# Nanobody substitutions against a YybH family protein

The target is a YybH family protein from Alteromonadaceae, possibly a single domain of it: MEATNMHHPVSQLLHAMHSAVNSNDIQALQTLYCDDAVLIDKPLVAPRTDLLNALEGFKAKYMPEHVVSQGDDIVVEAGDTALVISKLYVNEKHRAENTSTHVRKAIYVFRKNSDGLWQCAIDNFFGVDLVDFA

The starting binder is a nanobody, numbered sequentially along its chain like the target: EVKLVESGGGLVQPGGSLRLSCAASGSVSSIFAMGWYRQTPGKQRDLVADIAWFGFTRYGDSVKGRFTISRDNTKNTVYLQMNSLKPEDTAVYYCYGESFLGVEYWGQGTQVTVSS

The two are predicted to dock like this:
Amino acid sequence: MEATNMHHPVSQLLHAMHSAVNSNDIQALQTLYCDDAVLIDKPLVAPRTDLLNALEGFKAKYMPEHVVSQGDDIVVEAGDTALVISKLYVNEKHRAENTSTHVRKAIYVFRKNSDGLWQCAIDNFFGVDLVDFA
Amino acid sequence: EVKLVESGGGLVQPGGSLRLSCAASGSVSSIFAMGWYRQTPGKQRDLVADIAWFGFTRYGDSVKGRFTISRDNTKNTVYLQMNSLKPEDTAVYYCYGESFLGVEYWGQGTQVTVSS
Repeated sequence: MEATNMHHPVSQLLHAMHSAVNSNDIQALQTLYCDDAVLIDKPLVAPRTDLLNALEGFKAKYMPEHVVSQGDDIVVEAGDTALVISKLYVNEKHRAENTSTHVRKAIYVFRKNSDGLWQCAIDNFFGVDLVDFA
Repeated sequence: EVKLVESGGGLVQPGGSLRLSCAASGSVSSIFAMGWYRQTPGKQRDLVADIAWFGFTRYGDSVKGRFTISRDNTKNTVYLQMNSLKPEDTAVYYCYGESFLGVEYWGQGTQVTVSS
């Protein structure tokens, strides 16, 4: 098991995922997710196809002028699996000076395929809010 | 099954204020945007305000600067503070919720009447 920083291959893949989201490049996103990938939508689990469509639709409706980025990645690798806990930053694309940055902790699981390439298997960009403490 | 329950409507004089609230109950875990639409007889429902997961807000043009939407993250409840009310704000106000996957939920509506 290995904890590492943003130079790990899966952190680079996460960066590629955010870049594809920001440019609305659905074709690039499809290559970065496992065929059987799921989105965690507390407590609903959705298949990869629904994830890509939902991300585009939700972003277009509620975040049309925003970009996403990451920071402070913590990567824990175990065999063919890697857990990533990351800060997700959401900022206005054309933000005015002094506009607040929105920050969340996001969780991802990557899986190494038979060719030795990593892909995102579980996307939980909603983060640690899955369990209600109310 | 998600249920949305509105409260706080009523009769108010022009220039007055009202605060609407909407509580979500049931299987509410996937509601990522909540807000309010309003409708007058014979017209389509128009966006009044909504607030999405990250706290991003949208307002209809006619209510900007007068209405404020807020969300209690611990209770799945949204509030609409309506100030400087005008007769043209008279409508049925519907609570609205939407999941990340696009499933829509609607309340039964609450009447707001602005009249002298």

All structures and changes in binding described here are computed, and none has been measured.

1. The starting nanobody is the first template, meaning the best design so far. What does S29T, in CDR1, do to it? The substitution is predicted to be neutral. S29 rests against target K42, whereas threonine hydrogen-bonds to that residue's backbone. Binder S30 gains contact with target F126, and binder F54 loses target L88. These small changes may cancel, and the template stays.

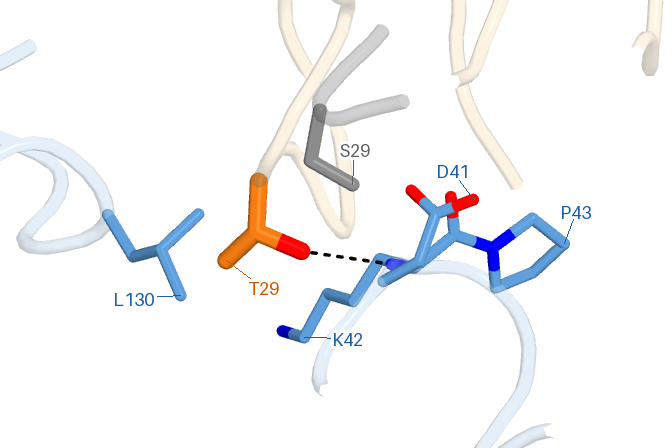
S29T near target D41, K42 and P43, with the old side chain in gray, the new one in orange and target residues in blue. In every panel, a dashed line is a polar contact in that particular model; only those that persist from model to model count as bonds in the text.

2. How does R58L, in CDR2, fare? It is predicted to bind more weakly. R58 lies against target K61, so leucine would remove a pairing of positive charges. Yet the variant has no reliably modelled pose, and the contacts cannot explain the loss. The template is unchanged.

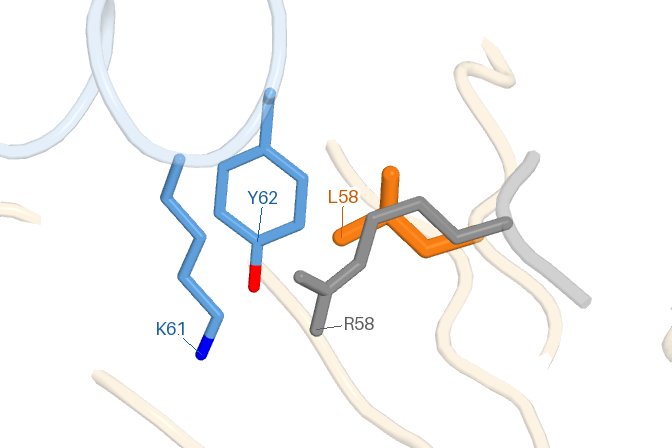
R58L beside target K61 and Y62.

3. What follows from W53F+F100G+L101G, spanning CDR2 and CDR3? The predicted effect is strongly negative, and the binder cannot be placed with confidence. In the template, W53 meets target R104, F125 and F126; F100 lies among target L39, A54, L55, F58 and F125; and L101 touches target L44 and A46. Removing so much nonpolar surface probably costs packing, though the three contributions cannot be separated.

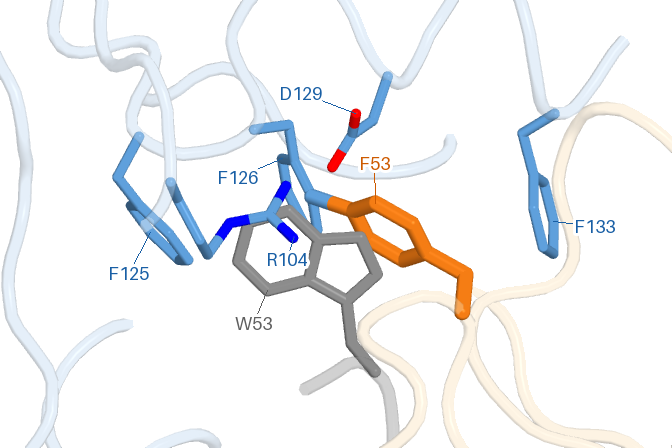
W53F with target R104, F125 and F126.

4. What happens with F56Y+R58L, both in CDR2? This variant is predicted to bind more tightly and becomes the template. The pose shifts. F56 lay against target M63, H66, V90 and H102, while Y56 meets Y62, P64 and H66. L58 touches target K61 and Y62 without bringing a like charge. Binder S29 leaves target K42 to hydrogen-bond with R104 and D129. Since R58L alone was disfavored, tyrosine makes the difference here, perhaps because its polar hydroxyl suits a more exposed site. F56Y is not tested alone.

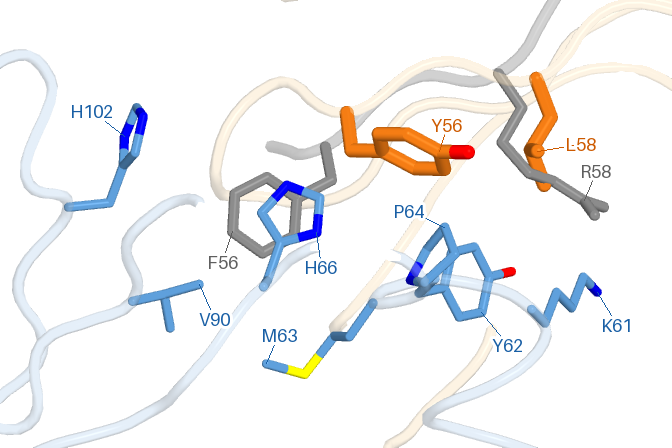
F56Y+R58L among target K61, Y62, M63, P64 and H66.

5. Where does F32V, in CDR1, leave the design? It is predicted to be beneficial and is carried forward. Valine keeps the contacts that phenylalanine made with target F58 and F126. Binder S27 gains a hydrogen bond to target D132, the backbone of binder I31 gains one to target R104, and binder A52 regains target Y62. The smaller side chain may let the loops settle closer while still covering the aromatic patch.

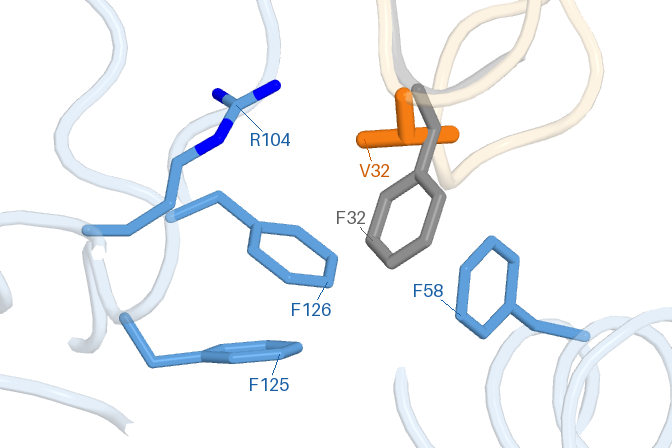
F32V beside target F58 and F126.

6. How does the calculation treat F54Y, in CDR2? It is disfavored. Both rings touch target F58, Y62, M63, H66, V90 and H102, and both residues form a backbone hydrogen bond with H102. Tyrosine even adds a bond to the backbone of target Y62. One possible explanation is that burying a hydroxyl in this enclosed site costs more than the new bond returns. F54 is retained.

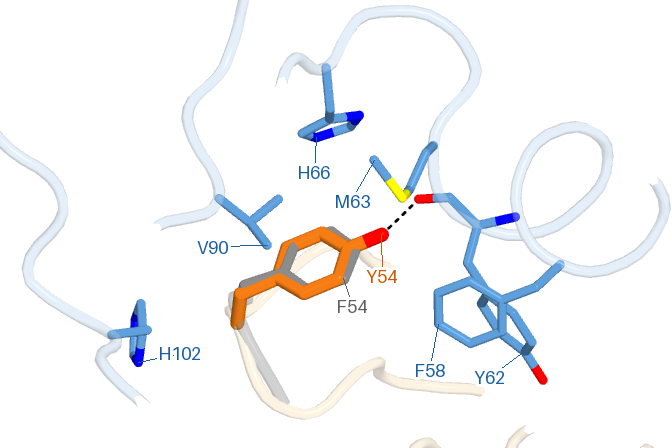
F54Y among target F58, Y62, M63, H66, V90 and H102.

7. What is the effect of V32I+Y56F+L58R, across CDR1 and CDR2? The variant is predicted to bind much more weakly. The pose shifts, with F56 returning to its original site and R58 again close to the positive charge of target K61. I32 touches target F58 and Y62 instead of F58 and F126. Binder S27 and S29 lose their hydrogen bonds to target D132, R104 and D129. This fits the idea that Y56 and L58 together support the template's pose, although I32 may share the blame.

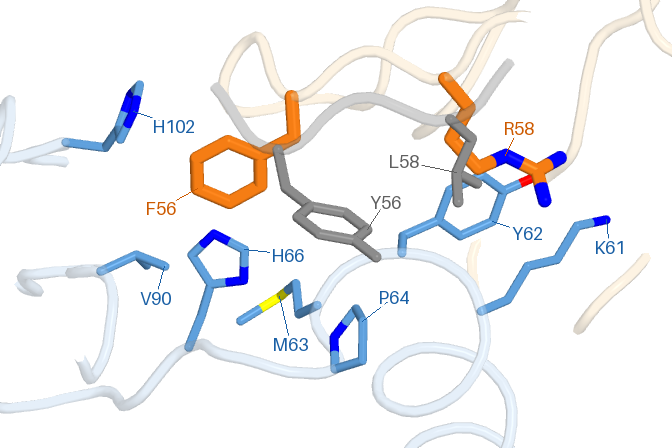
Y56F+L58R near target K61, Y62, M63, H66 and V90.

8. And V32I+D50L, in the same two loops? By the model, this variant is less likely to bind. I32 keeps target F58 and F126 and adds Y62. Binder D50 forms a salt bridge with target K61 and a hydrogen bond with Y62, whereas leucine can only lean on Y62. Losing these polar links is a plausible cause, but the larger residue at 32 is not tested separately. The template stays.

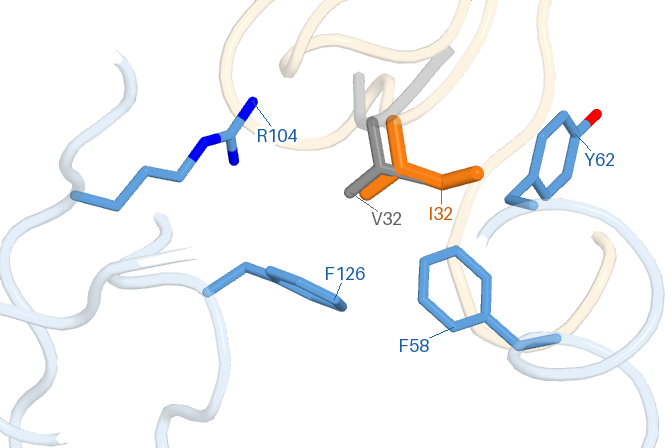
V32I with target F58, Y62 and F126.

9. What does E98G, in CDR3, change? The predicted effect is neutral, so E98 remains. Glutamate forms a salt bridge with target K61 and a hydrogen bond with Y62, and glycine makes no lasting contact. Binder V103 picks up target P43. Binder D50 already engages both K61 and Y62, which may make this second acid dispensable.

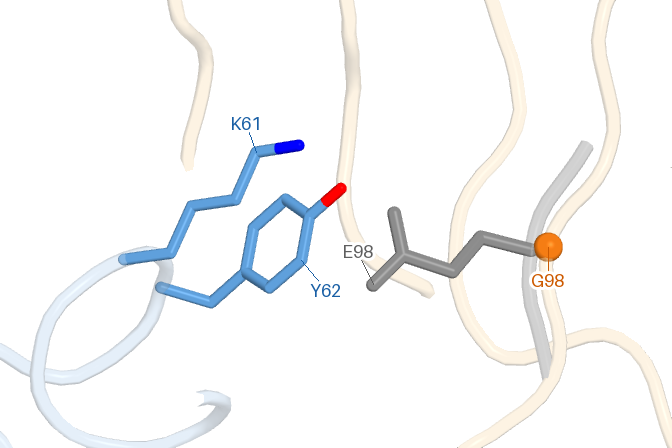
E98G near target K61 and Y62.

10. How does Y56F+F100G, in CDR2 and CDR3, compare with the template? It is strongly disfavored by the calculation, and no dependable pose emerges. Y56 had met target Y62, P64 and H66. F100 had filled a hydrophobic site formed by target L39, L51, A54, L55, F58, F125 and F126. Glycine would leave that site empty and loosen the loop, a likely penalty here and in variant 3, though neither isolates it.

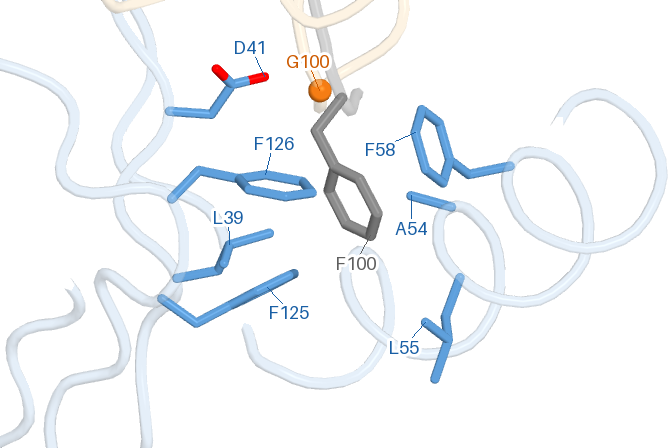
F100G with target L39, A54, L55, F58, F125 and F126, the variant superimposed on the template's pose.

11. What comes of G26K+Y56G, in CDR1 and CDR2? The pair is predicted to be deleterious. G26 only grazes target D132, and lysine finds no steady partner despite that nearby acid. G56 gives up the ring's contacts with target Y62, P64 and H66, and the backbone bond from binder I31 to target R104 disappears. The missing ring is a reasonable suspect, but K26 could also contribute.

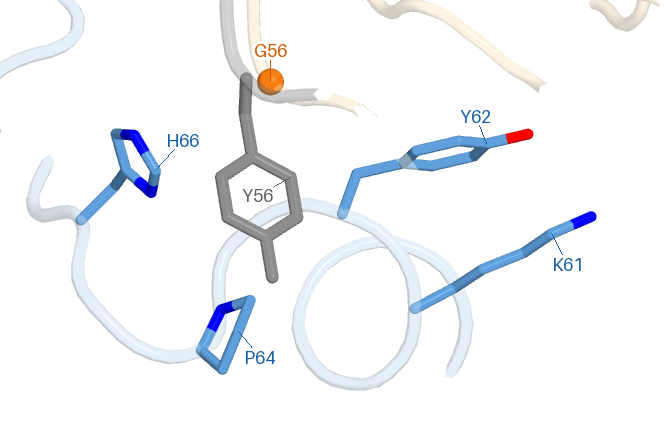
Y56G beside target Y62, P64 and H66.

12. What about S30A+I31V in CDR1, combined with Y96K in CDR3? The predicted effect is positive, and this variant becomes the template. A30, like serine, just brushes target D41, K42 and V128. V31 preserves the backbone hydrogen bond to target R104. Y96 scarcely reached target K61, and K96 now puts a like charge near it, ordinarily a drawback. Binder V103 gains target P43, but the contacts do not really explain the improvement, and no single substitution can take the credit.

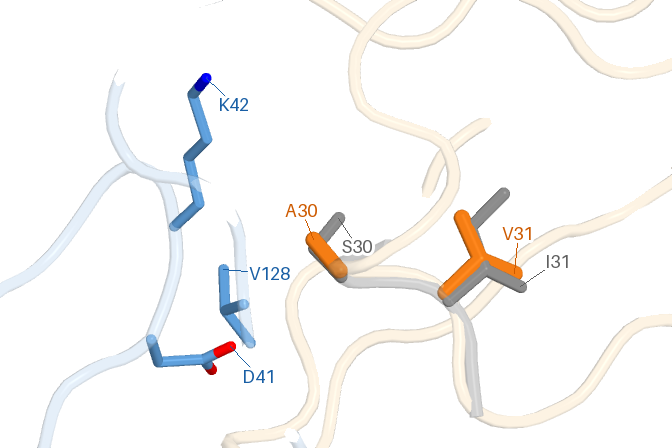
S30A+I31V near target D41, K42 and V128.

13. How does V31I+W53F+V103D, with a substitution in each CDR, turn out? It is far less likely to bind, by the model, and its pose is uncertain. The template's W53 spans target V90, H102, V103, R104 and F126, which a smaller ring may cover poorly. Aspartate puts a charge where the binder's own V103 touched nonpolar target P43. Isoleucine at 31 made the same backbone bond as valine in the previous template, so it seems the least likely cause.

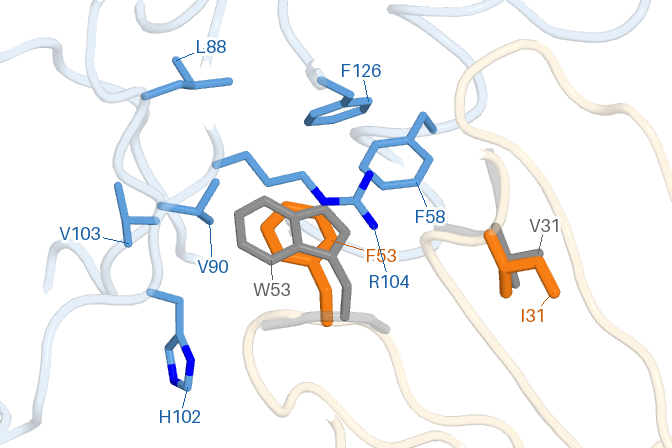
W53F+V31I near target V90, H102, R104 and F126, the variant overlaid on the template's pose.

14. What does the model make of Y56M+L101H+Y105M, in CDR2 and CDR3? It predicts much weaker binding and gives no trustworthy pose. Y56 loses the ring that met target Y62, P64 and H66. L101, which contacts target L39, D41 and D50 and bonds to D41 through its backbone, becomes a more polar histidine. Y105 loses the hydroxyl suited to its hydrogen bond with the backbone of target K42. Any of these could matter.

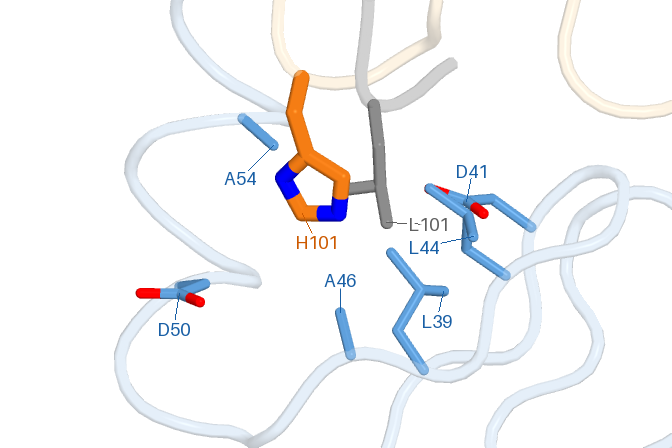
L101H among target L39, D41, A46 and D50.

15. What results from A52L+W53N, at neighboring CDR2 positions? The predicted effect is large and negative, with no convincing placement of the binder. A52 sits against target Y62, where leucine may be too bulky. Asparagine is small and polar, and is unlikely to replace the broad tryptophan surface that reaches from target V90 to F126. Both remain inferences, since the substitutions come together.

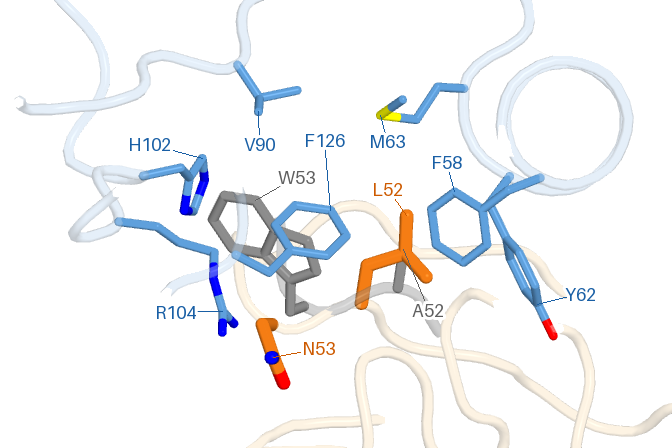
A52L+W53N with target Y62, V90, H102, R104 and F126.

16. How does S27G+S99R, in CDR1 and CDR3, perform? It is disfavored by the calculation. Glycine forfeits the hydrogen bonds from S27 to target K42 and D132. Arginine replaces the hydrogen bond from S99 to target D41 with a salt bridge and also bonds to the backbone of K42. Meanwhile, binder Y105 loses its own bond to that backbone, and binder V103 leaves target P43. The new salt bridge apparently does not make up for these losses.

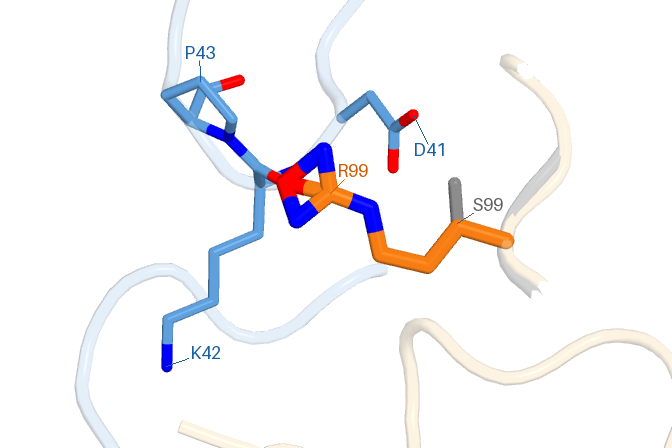
S99R beside target D41, K42 and P43.

17. What is expected of A33L+W53Q+L101W, spread over all three CDRs? The combination is predicted to be strongly deleterious, and the pose is unresolved. Leucine may crowd target Y62, which A33 touches, and tryptophan may overfill the site of L101 beside target L39, D41 and D50. Glutamine removes the aromatic surface at 53. Every variant lacking W53 does badly in the calculation, though always alongside other substitutions.

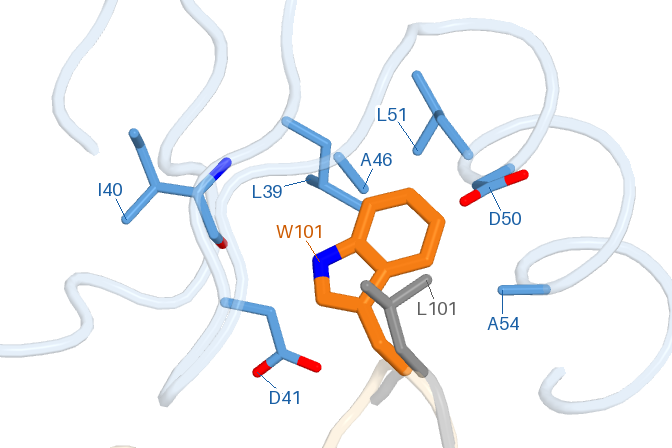
L101W near target L39, D41 and D50, the variant laid over the template's pose.

18. What does D50A+Y56P+Y105D, in CDR2 and CDR3, do? It is predicted to bind far more weakly. Alanine at binder position 50 loses the salt bridge to target K61 and the hydrogen bond to Y62. P56 only skims target Y62 and M63, and D105 lacks the tyrosine's bond to the K42 backbone. Binder S27 and S29 also lose bonds to target K42 and R104. New contacts from binder V32 to target F125 and from the F100 backbone to target D41 seem insufficient to compensate.

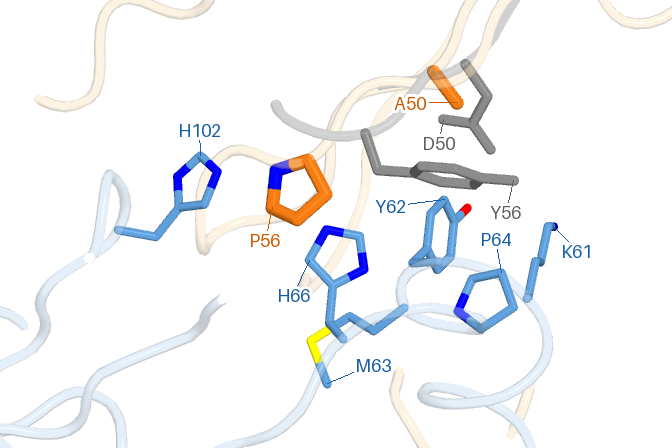
D50A+Y56P near target K61, Y62, M63, P64 and H66.

The best design is variant 12, which carries S30A+I31V+F32V+F56Y+R58L+Y96K. It is predicted to bind much more tightly than the starting nanobody, with moderate confidence in the modelled interface. Its sequence is: EVKLVESGGGLVQPGGSLRLSCAASGSVSAVVAMGWYRQTPGKQRDLVADIAWFGYTLYGDSVKGRFTISRDNTKNTVYLQMNSLKPEDTAVYYCKGESFLGVEYWGQGTQVTVSS

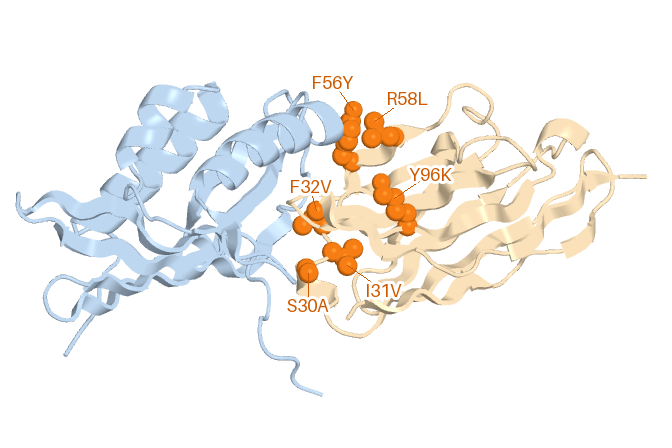
The final complex, with the target in pale blue, the binder in pale orange and side chains that differ from the start as orange spheres.

For this target, the predictions favor a hydrophobic center. Binder F100 fills the site around target L39, L55, F58 and F125, with L101 alongside. W53 covers the strand residues around target H102 and R104, and F54 sits between target Y62 and V90. Single substitutions support phenylalanine over tyrosine at 54 and valine over phenylalanine at 32. The evidence for W53, F100 and L101 comes only from combined substitutions.

Around target K61 and Y62, the calculation prefers Y56 paired with L58, and it appears to favor an acid at binder position 50, while E98 is dispensable. Binder S27, S29, S99, Y105 and the backbone of V31 supply peripheral hydrogen bonds to target D41, K42, R104, D129 and D132.

The predictions argue against shrinking the large hydrophobic residues at 53, 100 and 101, replacing Y56, or introducing L58 without it. More tentatively, they disfavor extra bulk at 33, 52 and 101. An added hydrogen bond or salt bridge is not enough in itself, and the favored designs keep the central packing and its surrounding polar contacts together.